# Fitting a Nanobody to an Acidic Surface of Cas2

The surface covered by the nanobody comprised one face of a helix, the loop following it and a small part of a strand, an area rich in glutamate and aspartate. It belonged to the CRISPR-associated endoribonuclease Cas2 from an unclassified Thermoplasma.

Target sequence: MYAILVYDVDEKRVSKINKYLKRYLIWVQNSVFEGEITDALLNEMMEGLDERLEEGDSVILYKFKTKGYVDRFIIGEKRDLNVI

Starting nanobody sequence: EVQLVESGGGLVQPGGSLRLSCAASGVTYNIRTVGWFRQAPGKGREFVATHKRDSDGSRTNYADSVKGRFTISRDNAGNSVYLQMNSLRAEDTAVYYCLFREFNPNAEEMRKNYWGQGTQVTVSS

Predicted complex (target, then binder):
Amino acid sequence: MYAILVYDVDEKRVSKINKYLKRYLIWVQNSVFEGEITDALLNEMMEGLDERLEEGDSVILYKFKTKGYVDRFIIGEKRDLNVI
Amino acid sequence: EVQLVESGGGLVQPGGSLRLSCAASGVTYNIRTVGWFRQAPGKGREFVATHKRDSDGSRTNYADSVKGRFTISRDNAGNSVYLQMNSLRAEDTAVYYCLFREFNPNAEEMRKNYWGQGTQVTVSS
Repeated sequence: MYAILVYDVDEKRVSKINKYLKRYLIWVQNSVFEGEITDALLNEMMEGLDERLEEGDSVILYKFKTKGYVDRFIIGEKRDLNVI
Repeated sequence: EVQLVESGGGLVQPGGSLRLSCAASGVTYNIRTVGWFRQAPGKGREFVATHKRDSDGSRTNYADSVKGRFTISRDNAGNSVYLQMNSLRAEDTAVYYCLFREFNPNAEEMRKNYWGQGTQVTVSS
């Protein structure tokens, strides 16, 4: 499946959360991650994320059956999302 | 149906102690997070403490205002949570709510919160 994940945490914890999520997904920008992932790994990632979040934090996960359901459009500078 | 029964609230003098208890019934799921929140008159619900159970043990977290004074604990079965409150202050006066939080990574809302009815704690001379 293909996943897009957006999170909102205290700025002092952003580095820690980013380091964790990079084990599973590709960092797009800010607090946004995306990539292909299995159901088992997605569940593992979300459980570990729930353990790491503090009160007041939030996460939104968008799941798609395949990357083909996602049309990405960019204005401005972009990261190389194809490195992995 | 999950039901939560809180107890242990009351009136206490500044510097005193209380121990809150919350017993859950109807729990058939693995509840990883339990905790306590409080609401003072005219204010929003405020975080107090959480106890998280994971595969390797447990982790507690406290609001800065209660660190060193309050201790959260959970029984071995995981169906009861406690809050030991020491060195109580007037600003600790609130209705205290226990929280049992279910996590399901396959649900649209992955966290489901079960709240108790609340127990009043009043710290007054």

Every structure and binding effect described here was computed rather than measured. Residues are numbered sequentially along each chain, not by an antibody scheme.

In the starting model, the binder's CDR3 lay along the target helix at N43, M46, E47 and D50 and reached E55 in the loop. CDR1 met target E47 and E51, CDR2 met E51, L53 and E54, and the framework touched E54 and E55. Each candidate was made from, and compared with, the current lead, initially this starting design.

## 1. M110V/R111L

Relative to the current lead, M110V/R111L was predicted to be highly detrimental to binding. In CDR3, M110 had packed against target M46, while R111 had formed a salt bridge with target D50 and a hydrogen bond to its backbone. The candidate could not be placed reliably on Cas2. Valine has less reach than methionine and leucine has no charge, so either mutation could have been responsible.

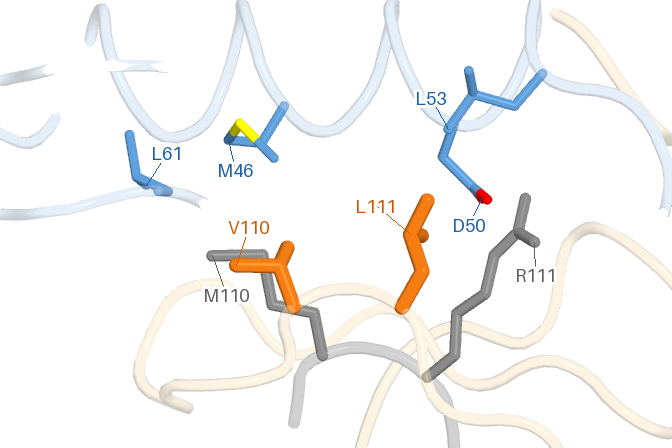
M110V/R111L near target M46, D50, L53 and L61, with old side chains in gray, new ones in orange and target residues in blue. Only one of the repeated predictions is pictured each time, with dashes for its possible hydrogen bonds; some don't hold up in repeat predictions, and the text doesn't count them.

## 2. P105T

Judged against the current lead, P105T conferred no clear change in predicted binding. The CDR3 proline had rested against target N43. Threonine preserved that packing and added a hydrogen bond to N43. Such a bond may only repay the cost of displacing water, which would explain the lack of gain. The lead kept its proline.

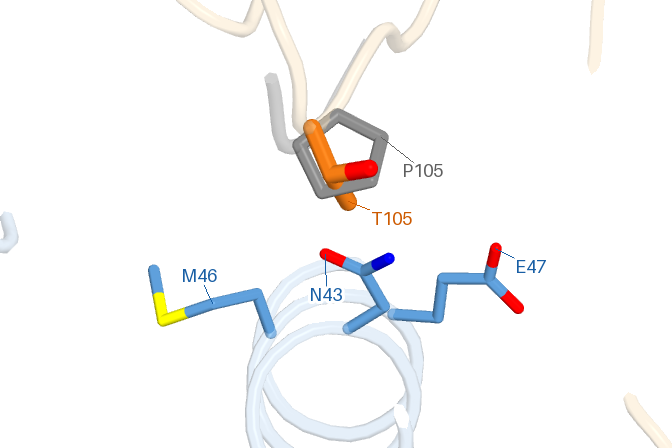
P105T beside target N43, M46 and E47.

## 3. R59K/R101Y

The computed effect of R59K/R101Y on binding was unfavorable. R59 in CDR2 had made a salt bridge with target E54 and a hydrogen bond to the E51 backbone, whereas lysine found no lasting partner. In CDR3, the salt bridge from R101 to target E55 gave way to a tyrosine that packed against and hydrogen-bonded to D50. Binder K52 also lost its bond to the target L53 backbone. The new contacts apparently did not make up for these losses.

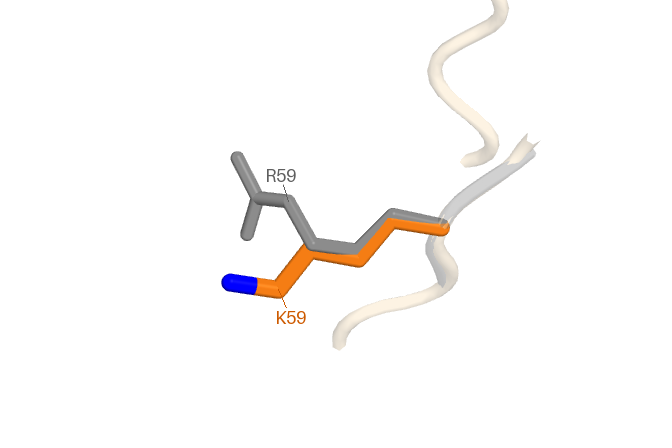
R59K, with the old binder superimposed on the new pose and no target residue near enough to draw.

## 4. R101D

Carrying R101D, the binder was expected to bind worse than the current lead. Arginine had paired with target E55, and no dependable pose emerged with aspartate. The mutation removed a positive charge and put a negative one near an acidic loop, so lost attraction and added repulsion were both plausible causes.

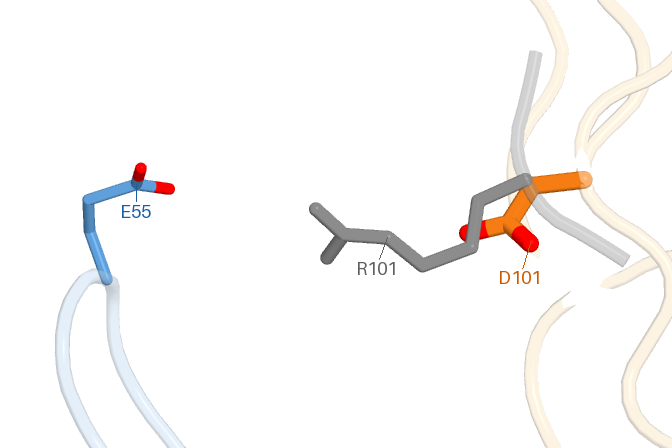
R101D shown with target E55.

## 5. R32K/R101K

R32K/R101K was predicted to be detrimental to binding relative to the current lead. In CDR1, K32 retained arginine's hydrogen bond to the target E47 backbone and its salt bridge with E51, adding a bridge to D50 and packing against E51. K101, however, no longer held target E55. Elsewhere, binder S55 gained hydrogen bonds to target E51 and binder R111 met target L53, while binder R59 released the E51 backbone.

Both mutations preserved charge, which suggested that arginine's reach or its branched guanidinium group mattered. The contacts pointed toward position 101, although neither mutation was tested alone.

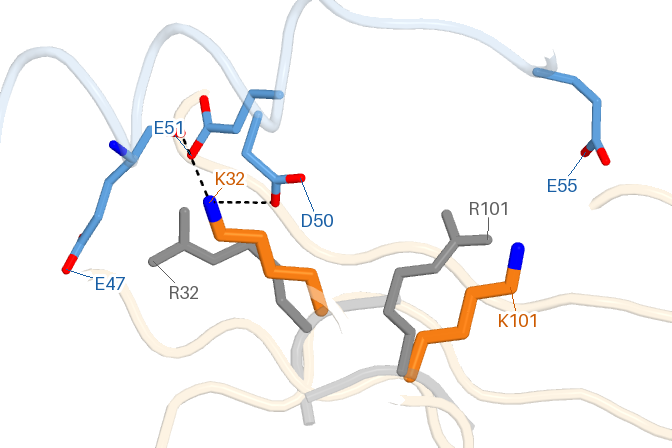
R32K/R101K with target E47, D50, E51 and E55.

## 6. F103K

Compared with the current lead, F103K conferred greatly diminished binding in the prediction. The CDR3 phenylalanine had lain across target M46, E47 and D50, and the lysine candidate had no well-defined placement. Even acidic residues have nonpolar carbons that a ring can cover, and positive charge seemed a poor substitute for that packing.

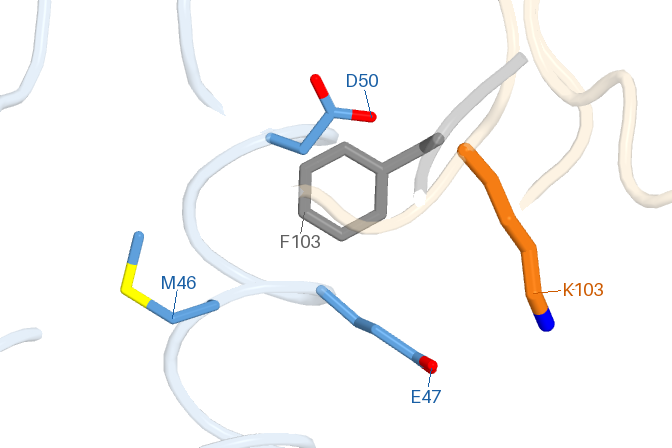
F103K superimposed on the earlier design's pose, with target M46, E47 and D50.

## 7. R32H/F103M

For modelled binding to Cas2, R32H/F103M was strongly unfavorable. Binder R32 and F103 had engaged the same stretch of target helix, from M46 to E51, and their replacements left the pose uncertain. Histidine is shorter than arginine and mostly uncharged, while methionine is hydrophobic but lacks a flat ring. The loss could not be divided between them.

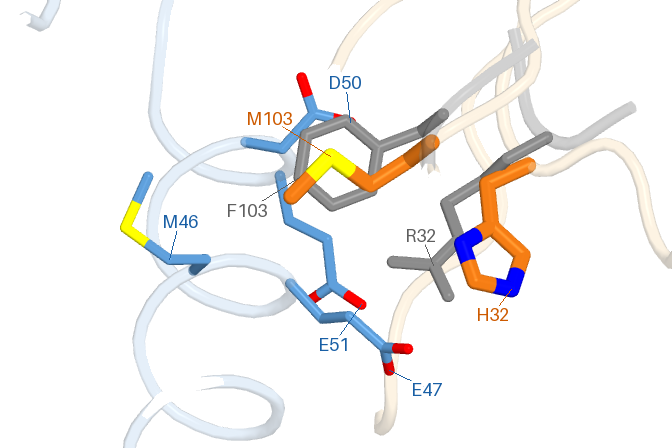
R32H/F103M near target M46, E47, D50 and E51.

## 8. R101F

With R101F, the binder was predicted to bind far worse than the current lead. Phenylalanine could not reproduce arginine's salt bridge with target E55, and the model was too uncertain to assign new contacts. Hydrophobic bulk appeared ill suited to a position facing a carboxylate.

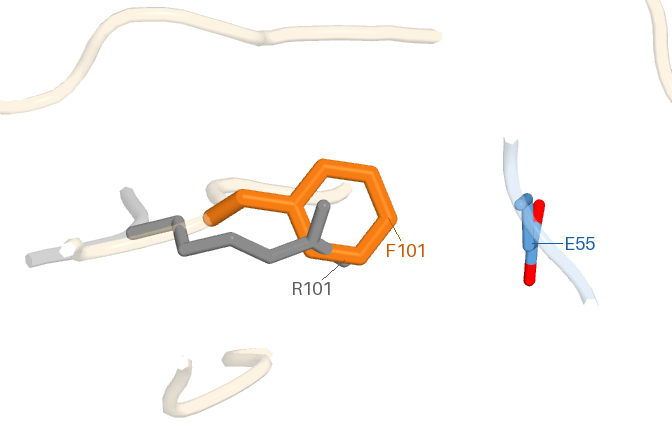
R101F shown with target E55.

## 9. R101Y

Relative to the current lead, R101Y alone was computed to be highly detrimental to binding. The charged partner of target E55 was again removed, and no reliable pose was found. Tyrosine's hydroxyl apparently could not stand in for arginine. The same mutation had cost less alongside R59K in candidate 3, a difference the contacts did not clearly explain.

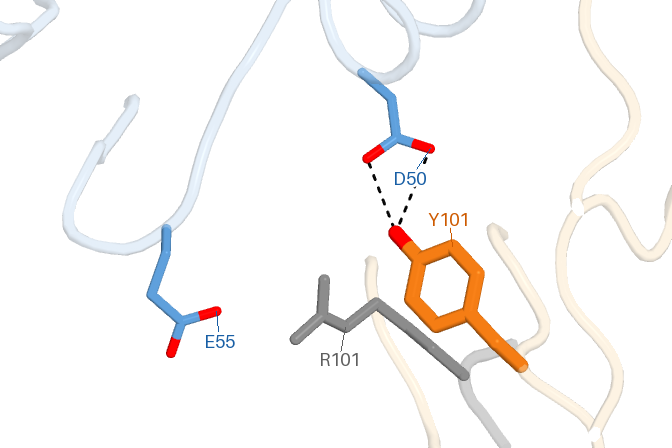
R101Y with target D50 and E55.

## 10. E102K

Judged against the current lead, E102K conferred improved predicted binding. Neither glutamate nor lysine at this CDR3 position touched the target consistently, so direct contacts did not account for the gain. Reversing a negative charge near so acidic a surface may have improved longer-range attraction. This candidate became the current lead, and E102K was carried forward.

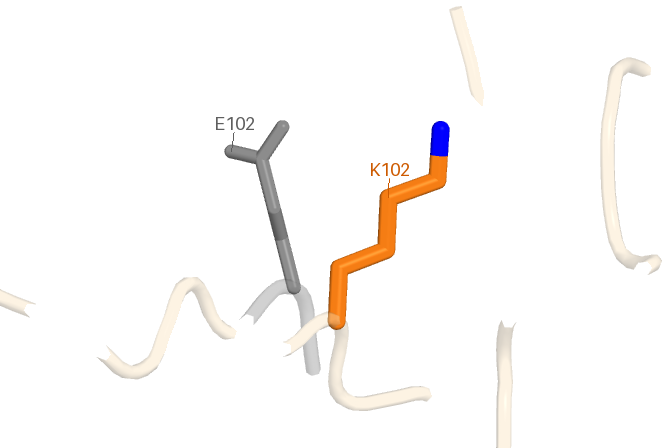
E102K, with no target residue close enough to be shown.

## 11. D54I

The predicted effect of D54I on binding was favorable. In CDR2, D54 had pressed against target E51, bringing two negative charges together. Isoleucine kept the packing without the charge, and the backbone of neighboring binder S55 gained a hydrogen bond to E51. Relief of repulsion was the simplest interpretation. The current lead now carried D54I/E102K.

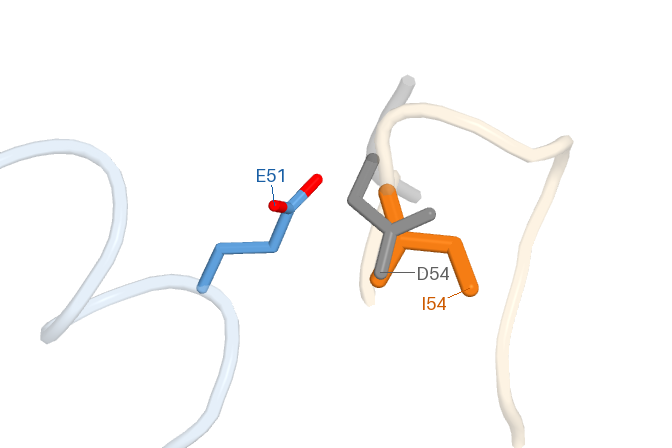
D54I beside target E51.

## 12. F103Y

Carrying F103Y, the binder was expected to bind worse than the current lead. Tyrosine still covered target E47 and D50 but lost phenylalanine's contact with M46. Nearby, binder P105 came away from target N43 and E47, and binder N106 lost a hydrogen bond to N43, although binder K52 gained one to the target E51 backbone. Accommodating the extra hydroxyl may have displaced this part of CDR3.

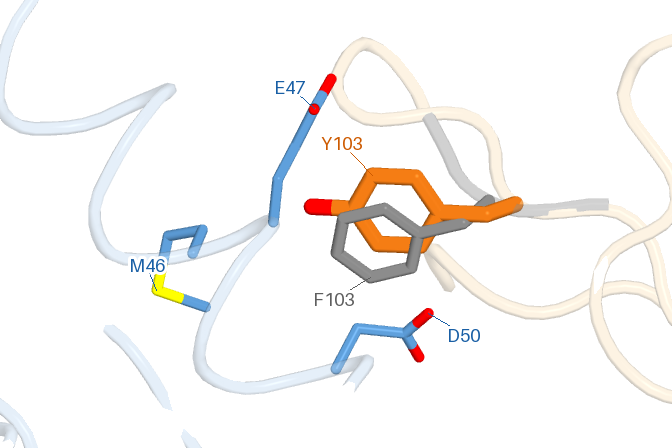
F103Y with target M46, E47 and D50.

## 13. F103S

F103S was predicted to be highly detrimental to binding relative to the current lead. Serine hydrogen-bonded to target D50, and binder M110 gained packing against that residue, but the ring's contacts across M46, E47 and D50 disappeared. A small polar side chain seemingly could not replace a broad packing surface.

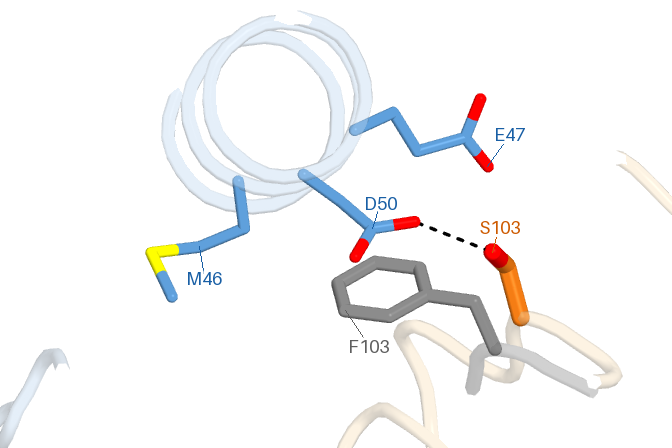
F103S with target M46, E47 and D50.

## 14. R32Y/P105S

Against the current lead, R32Y/P105S conferred sharply diminished computed binding. In this lead, binder R32 formed salt bridges with target E47 and D50 and packed against E51, whereas tyrosine made no persistent contact. S105 kept proline's packing against target N43 and added a hydrogen bond, but lost E47. Binder T50 also parted from target E55, while binder R59 gained a bond to the target L53 backbone.

Because the similar P105T had been tolerated, losing the arginine was the likelier cause, though the pair did not establish this.

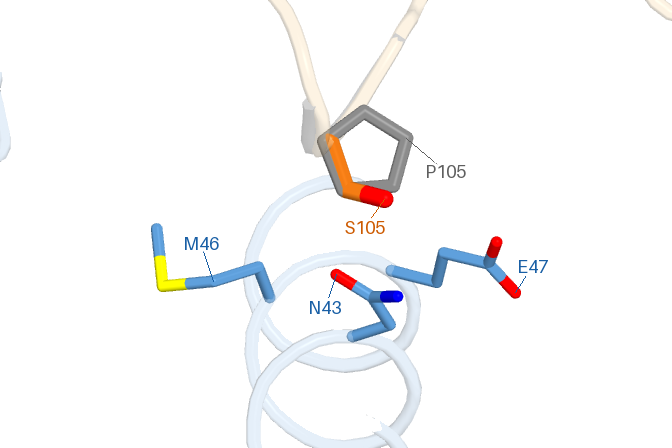
P105S beside target N43, M46 and E47.

## 15. T50I/E108R

For modelled binding to Cas2, T50I/E108R was favorable. In CDR2, isoleucine packed against target E55 as threonine had, while position 108 in CDR3 had no stable contact before or after. Binder R59 gained a hydrogen bond to the target L53 backbone, and binder R32 stopped packing against target E51.

Isoleucine may have covered the nonpolar stem of E55 better, and E108R may have acted electrostatically, as proposed for E102K. Neither could be credited separately, and both entered the current lead.

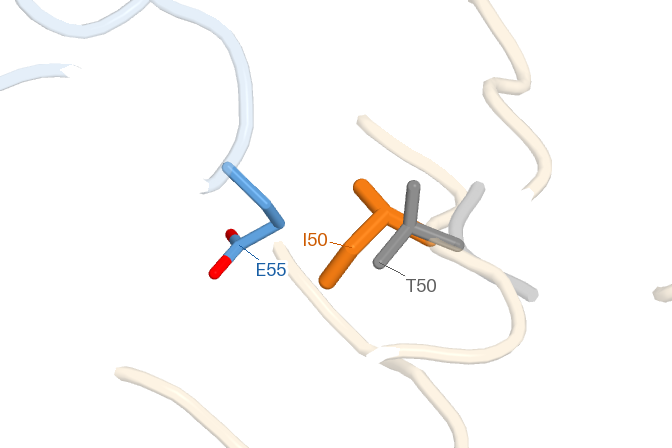
T50I beside target E55.

## 16. I54L

With I54L, the binder was predicted to bind about as well as the current lead. Leucine packed against target E51 as isoleucine had. Binder R32 lost its salt bridge with target D50, and binder S55 a hydrogen bond to E51, without evident cost. Either uncharged isomer seemed to suit the position, and the lead retained isoleucine.

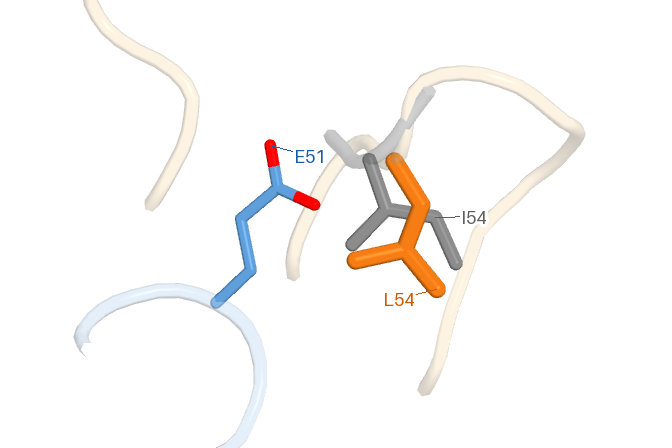
I54L beside target E51.

## 17. F103I

Relative to the current lead, F103I was expected to be highly detrimental to binding. Isoleucine reached only target D50, giving up phenylalanine's contacts with M46 and E47, and binder R32 lost its salt bridge with D50. Hydrophobicity alone appeared insufficient, probably because a compact, branched side chain could not span the helix face as the ring had.

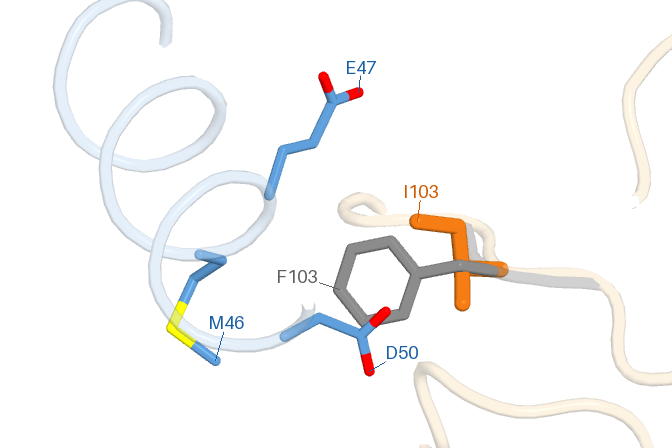
F103I with target M46, E47 and D50.

## The final design and what the predictions favored

The best design overall was candidate 15, carrying T50I/D54I/E102K/E108R. It was predicted to bind far better than the starting nanobody, and its interface was modelled with confidence.

Final nanobody sequence: EVQLVESGGGLVQPGGSLRLSCAASGVTYNIRTVGWFRQAPGKGREFVAIHKRISDGSRTNYADSVKGRFTISRDNAGNSVYLQMNSLRAEDTAVYYCLFRKFNPNAREMRKNYWGQGTQVTVSS

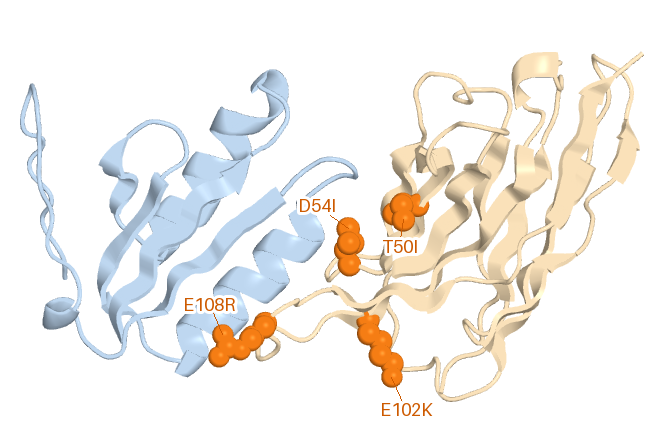
The whole final complex, with Cas2 in pale blue, the nanobody in pale orange and the side chains that differ from the start as orange spheres.

The predictions favored an aromatic ring surrounded by long, positively charged side chains. Binder F103 covered target M46, E47 and D50, and every candidate that replaced it fared worse, even with tyrosine. The same held for binder R101, which paired with target E55. Binder R32 formed salt bridges with target E47 and D50, and binder R111 with D50, while binder K52 and R59 hydrogen-bonded to the target backbone where the helix ended. The evidence for R32, R59 and R111 came only from paired mutations, and K52 was never varied.

Nonpolar packing supported these contacts. Binder F37, F47 and I50 lay against target E55, and binder M110 against target M46. Opposite target E51, position 54 favored an uncharged aliphatic residue, either isoleucine or leucine, while position 105 accepted proline or threonine beside target N43. Outside direct contact, positive charge was favored over negative at binder position 102, and possibly at 108.

For better predicted binding, the features to avoid were acidic side chains facing the acidic patch, shorter or uncharged replacements for the salt-bridging arginines, and any exchange of the F103 ring for charge, a hydrogen bond or aliphatic bulk.